# Shaping a helical minibinder for a flavin reductase-like protein

The starting design is a 69-residue minibinder with three helices. It rests mainly by its first and third helices on a flavin reductase-like domain-containing protein from Alphaproteobacteria. All structures here are computed, and every change in binding is a model's prediction about the interface, not a measurement.

Target sequence: MLQKQEYDVLHDTVSTFDERQVADALKTAMRQLASGVAVISTDQGGAWHGMTATSVISLSMDPPSVLVCINRTATIHGPLMEAGAFCINFLSGTQEEVCTVFSSKSRRGERFADGLWKVGPSHLPYHPLAVANIFCAVDQVHEYGTHSVVLSRVRHVTEGMSEKRSPMIYLDGRFIQP

Starting binder: DDDDEEDIEIIIKVMVLLAQLQETKDPEERKRIKKELKELKKELEEFDEDGDEYFAAIQLMVRIDAALN

Folding the sequences together gives this model.
């Protein structure tokens, strides 16, 4: 039973009002996930979109904010910009299939089909088995070459880093479970 | 301020290069990107540890090392 995800949803709604608590949670998560692999997920008009990402960093803790880099040709780009919100789901080492599906264009139809994706704050899809979920609101978007660099305010970070969920690590083109 | 803007531009450039490296299979392009990341890592090492962008620099240096390993 995933008792934590039901409890965490209630804590998520309380925590979005305390920016210092959000900042502390973000800093803690990012210290552990510097080489982490994530799926970025969003909801635009009831349709869920996602992509794998490794180019995610926290920028500031005042206000708590992150930068993500999104190729302008990625199918999530338009929907994410129109939604103005997204979730960063840092994967566990046991989520290899999730990573593979979201990395493959030919498997796009399978991305949210594992039955485990839930609706979180701001109606954003999130994966409750991720080692951390960071819920973001788009603040600024800057074009830089082939990519948009998206500065976002962090509204909530899940507390859900159990001692038994090791992060998935990206190393030299490989995904490694530490 | 002016130092912060320069630091943010370095951060953005590194982020884009890391994304491009993950996306391309071309060996020559990968070689060029890796060389550029090595040079930018030296600039990240110059960030003021008391500055607001220091934690971002640390995160990026870890990611550069992982990409170059």

Helix 1 lies across the target's strands, meeting target I57, L67, C69, Y144 and H147. Helix 3 runs from target M30 past target A34 and I57, while helix 2 contributes a salt bridge from K34 to target D172. Residues belong to the binder unless marked as the target's. Each mutant is compared with the parent sequence, meaning the best design so far.

## Helix 1 and the loop contacts of helix 3

The first mutant is I11L/K13R/E23Q/R63N. In helix 1, I11 grazes target I57, L59 and L67, K13 leans on target Y144, and E23 hydrogen bonds to target N71 and H147. In helix 3, R63 hydrogen bonds to the backbone of target A34, G36, T54 and V56. Predicted affinity falls sharply, and the starting design stays as parent. The model cannot place this mutant reliably. Asparagine may be too short to reach the target backbone, and glutamine removes the charge at 23, but their effects cannot be separated from the other substitutions.

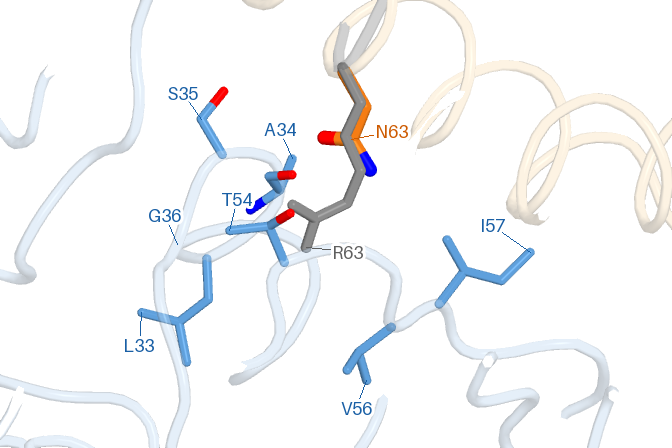
R63N overlaid on the parent's pose near target A34, G36, T54 and V56, with the old side chain gray, the new one orange and target residues blue. These views use one predicted model apiece and draw its polar contacts as dashes; only those that persist from model to model count as bonds in the text.

K13E reverses the charge of the side chain lying against target Y144. Predicted affinity is essentially unchanged, and the substitution is not kept. Glutamate still rests on the ring, while Q22 and R63 pick up contact with target T54. The contact at 13 probably uses the carbon stem that lysine and glutamate share.

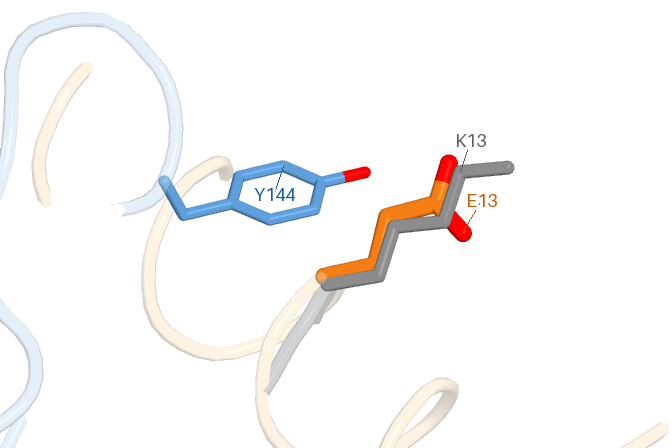
K13E beside target Y144.

Next comes I12L/D52G/E53Q/A67G. I12 sits against target Y144 and V149, loop residues D52 and E53 brush target L59, and A67 in helix 3 is at the edge of target D172. The mutant is expected to bind about as well as the parent, which stays. Leucine keeps isoleucine's partners, Q53 drifts from the target, and R63 adds a hydrogen bond to the backbone of target L33. Either aliphatic shape seems to suit position 12.

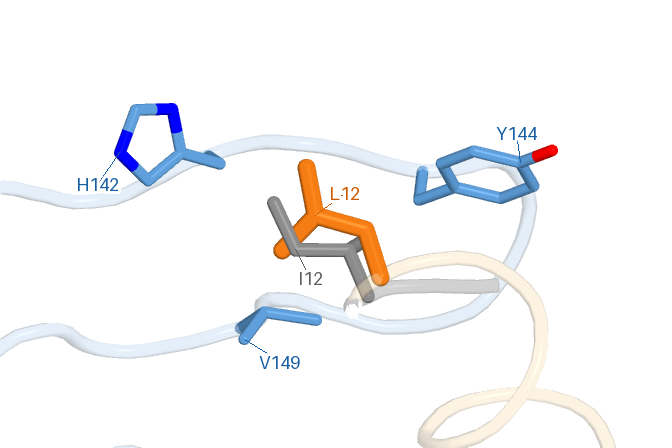
I12L among target H142, Y144 and V149.

V14S changes a helix 1 residue with no lasting target contact. Predicted affinity holds level, so valine remains. Serine makes no contact either, and although A19 loses touch with target C69, position 14 appears to have little role in the interface.

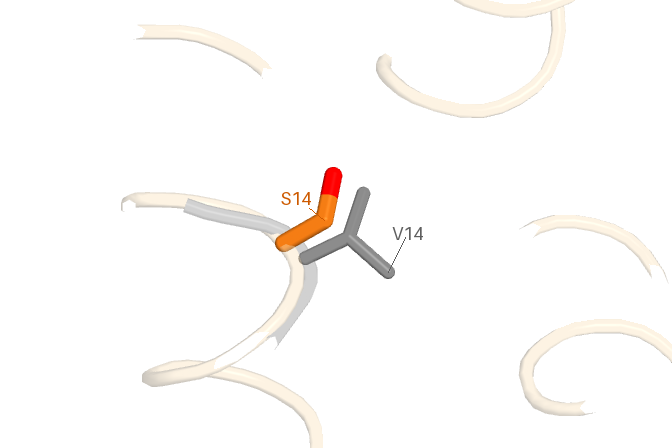
V14S, with no target residue close enough to show.

R63K alters the side chain that touches target A34 and bonds to the backbone of target A34, G36, T54 and V56. Predicted affinity increases, and this mutant becomes the parent. Lysine gives up target G36, keeps the other hydrogen bonds and adds packing against target I57. Elsewhere, M15 gains target C69 and A56 loosens from target L59. A compact ammonium group may fit among these backbone carbonyls better than arginine's broad, flat tip.

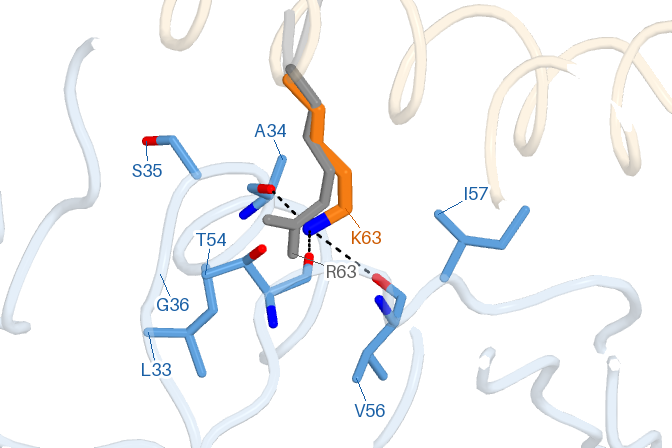
R63K near target A34, G36, T54, V56 and I57.

## From target Y144 to target Y170

K13W/Q20A replaces the lysine on target Y144 and a helix 1 glutamine that skims target T146 and H147. This is expected to be a weaker binder and is dropped. Tryptophan forms no lasting contact, and alanine only grazes target H147. The bulky indole may fit poorly here, though the smaller side chain at 20 could also be responsible.

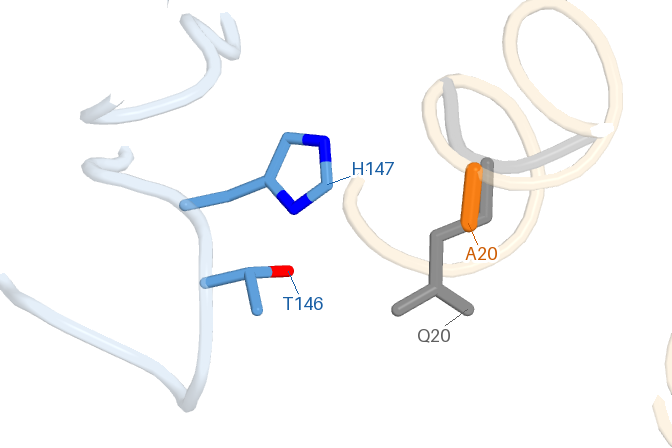
Q20A beside target T146 and H147.

Q22E puts a charge on a helix 1 residue that hydrogen bonds to the side chain and backbone of target T54 and lies against target Y170. Predicted affinity stays about the same, and Q22 is retained. Glutamate loses the backbone bond but keeps the other contacts, suggesting that this bond contributes little.

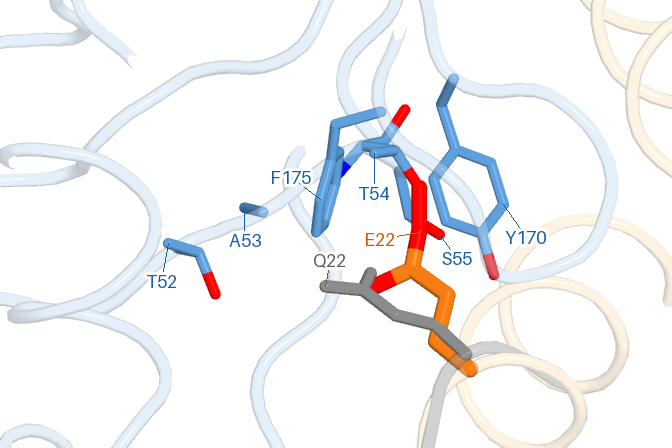
Q22E near target A53, T54 and Y170.

A66M enlarges a helix 3 residue whose backbone hydrogen bonds to that of target D172. There is no real change in predicted affinity, and the parent stands. Methionine reaches target S35 and L171, but the backbone bond disappears, so gain and loss may cancel.

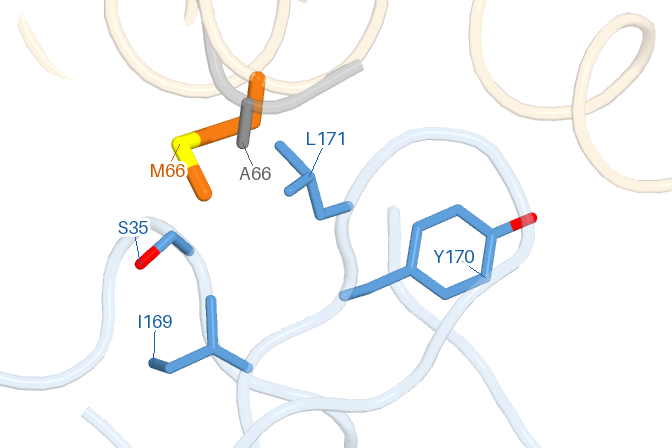
A66M near target S35, I169 and L171.

In V16I/A19Q/E23K/R30K, the old V16 nestles among target C69, Y144 and H147, and A19 touches target C69. E23 bonds to target N71 and H147, while R30 in helix 2 forms a salt bridge with target D172. Predicted affinity decreases steeply, and the mutant is discarded. No dependable binding arrangement emerges. Crowding at 16 and 19 is plausible, as is the loss of a hydrogen bond acceptor at 23, but neither is tested alone.

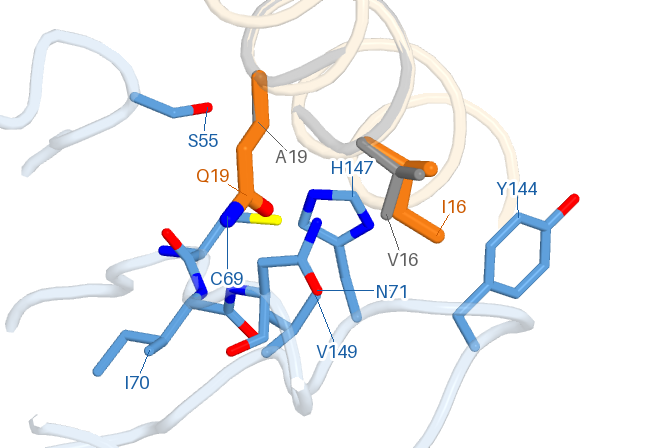
V16I and A19Q overlaid on the parent's pose near target C69, N71, Y144 and H147.

Q20M/Q22L makes two helix 1 glutamines hydrophobic. Q20 lightly touches target T146 and H147, and Q22 bonds to target T54 while contacting target Y170. Predicted affinity rises, and both substitutions enter the parent sequence. Leucine settles against target A53, T54 and Y170, whereas methionine just brushes target H147. Nonpolar packing at 22 may be worth more than the lost hydrogen bonds, although M20 could share the credit.

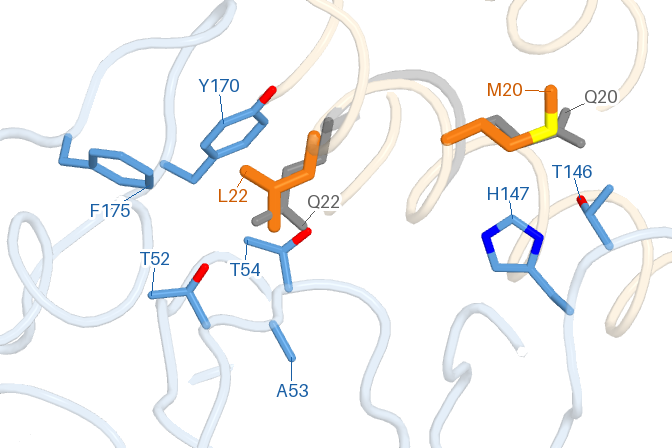
Q22L and Q20M near target A53, T54, H147 and Y170.

I11M/E23R changes an isoleucine on the fringe of target I57 and L67, and the glutamate bonded to target N71 and H147. The result is expected to be a much weaker binder, so neither is kept. Methionine only grazes target L59, and arginine leaves glutamate's partners to hydrogen bond with target T52. Every mutant so far that replaces E23 has fared badly, which suggests that its carboxylate matters, though other substitutions always accompany the change.

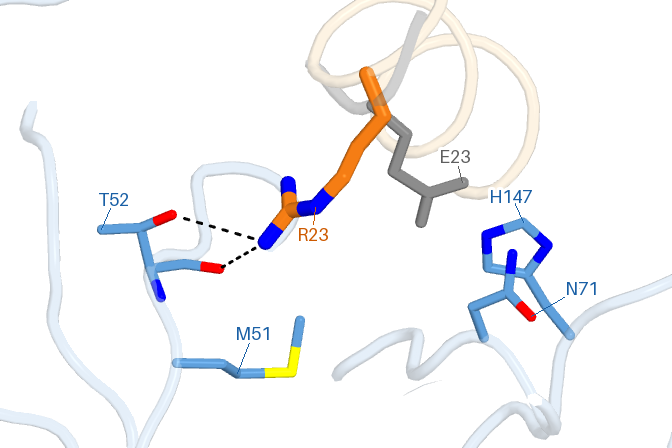
E23R near target T52, N71 and H147.

## The binder's loops and the faces of helices 1 and 3

K13E/K25H/K38R/E53Y revisits the lysine on target Y144 and changes three residues without lasting target contacts: K25 and E53 in loops, and K38 in helix 2. Predicted affinity increases, and all four are carried forward. E13 stays on target Y144, H25 and R38 remain clear of the target, and Y53 now lies against target L59. An aromatic ring covering that leucine is a reasonable explanation, especially since K13E alone was neutral earlier, but E53Y is not isolated.

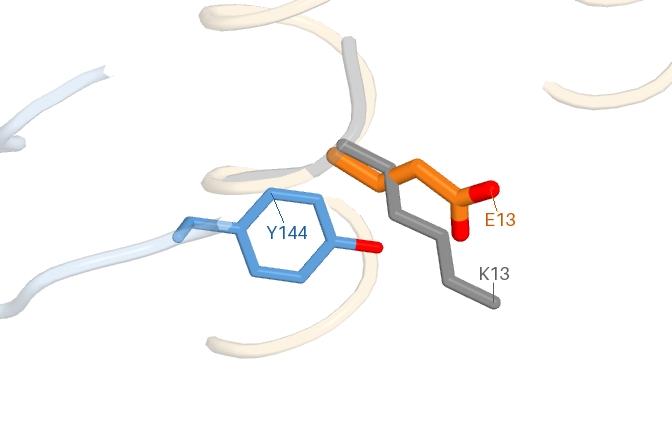
K13E next to target Y144.

N69S shortens the C-terminal residue, which rests on target L171. Predicted affinity hardly moves, and asparagine stays. Serine only skims target L171 and D172, so close contact at this end seems dispensable.

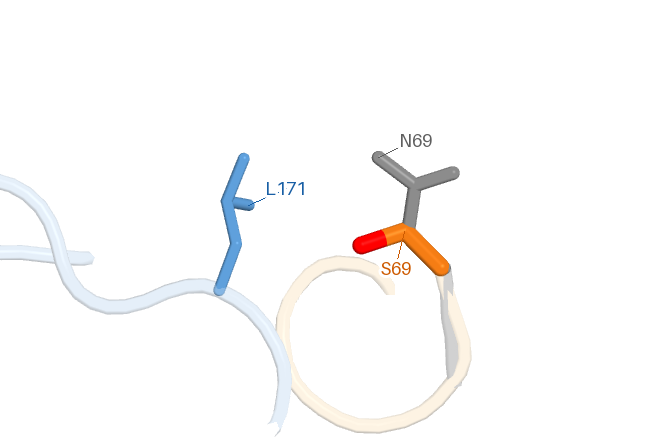
N69S beside target L171.

L22Q/A56V restores glutamine where leucine contacts target A53 and Y170, and enlarges a helix 3 alanine lying just off target I57, S58 and L59. Predicted affinity falls, and the parent is retained. Q22 hydrogen bonds to target T52 and T54, and the new valine presses against target I57 and L59. M15 gains target V149 but loses its backbone bond to target S55, and F55 loses target R31 and M61. The outcome fits a preference for leucine at 22, but valine may also be nudging helix 3 out of place.

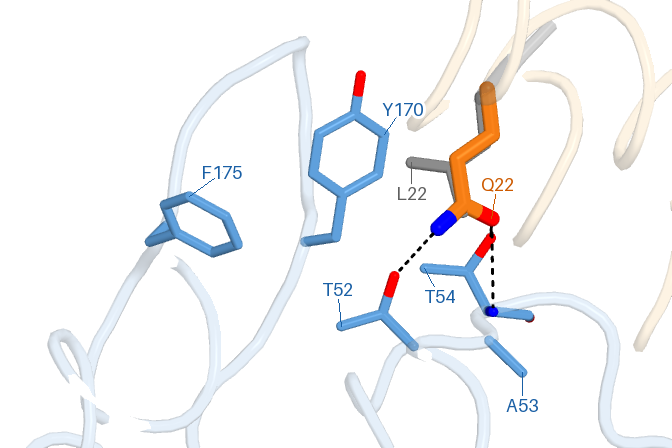
L22Q near target T52, A53, T54 and Y170.

E13A/M15L/V62T/A66F spans both contact helices. E13 touches target Y144, and M15 lies among target I57, L67, V68 and C69, with a backbone bond to target S55. V62 meets target A34, and A66 bonds to the backbone of target D172. The mutant is expected to be neither stronger nor weaker, and is not adopted. Alanine retains only slight contact with target Y144. Leucine touches target S55, I57 and L67 but loses the rest, including the hydrogen bond, while threonine keeps target A34. Phenylalanine preserves the backbone bond and adds target S35, I169 and L171, possibly offsetting the losses in helix 1.

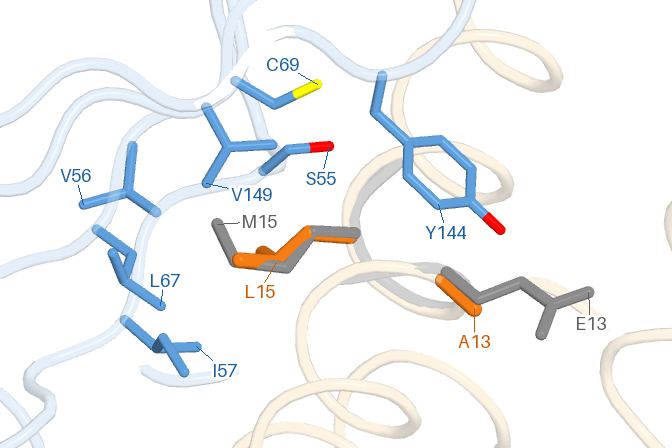
M15L and E13A near target S55, I57, L67, C69 and Y144.

In D52N/A56L/A67I/N69M, three of the old residues make only glancing contacts: D52 with target L59, A56 with target I57, S58 and L59, and A67 with target Y170 and D172. N69 rests on target L171. Predicted affinity decreases greatly, and the mutant is set aside. Leucine at 56 contacts target I57 and L59, and I67 reaches target Y170, but N52 leaves the target and M69 loosens. F55 trades target K27 for target S58, E13 loses target Y144, and Y53 loses target L59. As with A56V, extra bulk at 56 may shift the binder enough to disturb other contacts.

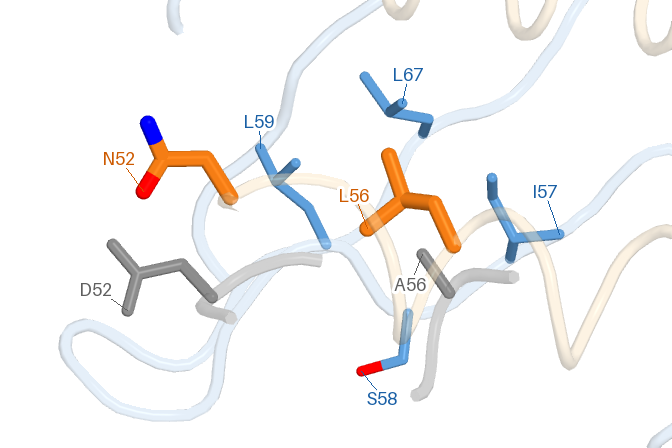
A56L and D52N near target I57, S58, L59 and L67.

## The interface as a whole

The best design carries K13E/Q20M/Q22L/K25H/K38R/E53Y/R63K. It is expected to be a much stronger binder than the starting design, and its interface is modelled with confidence.

Final binder: DDDDEEDIEIIIEVMVLLAMLLETHDPEERKRIKKELRELKKELEEFDEDGDYYFAAIQLMVKIDAALN

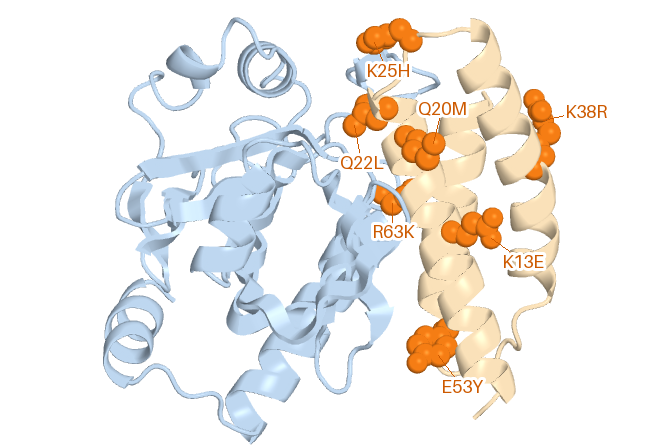
The final complex, with the target pale blue, the binder pale orange and side chains that differ from the start as orange spheres.

The predictions favor a nonpolar face on helix 1, with I12, M15, V16 and A19 covering the strands around target L67, C69 and Y144. Beside that face, they favor leucine at 22 against target A53 and Y170, and glutamate at 23 for target N71 and H147, though neither choice is tested alone.

On helix 3, the clearest preference is lysine at 63, bonding to the target backbone and lying against target I57. The best model also has F55 against target M30 and M61, Q59 bonded to target S58, L60 on target I57 and V62 on target A34. Nearby, Y53 covers target L59, and the basic R30 and K34 pair with target D172.

Positions 14, 66 and 69 tolerate the substitutions tried, and 13 accepts either charge. On the evidence of combined mutants, the predictions argue against replacing E23, shortening 63 to asparagine, putting tryptophan at 13, or adding bulk at 16, 19 or 56.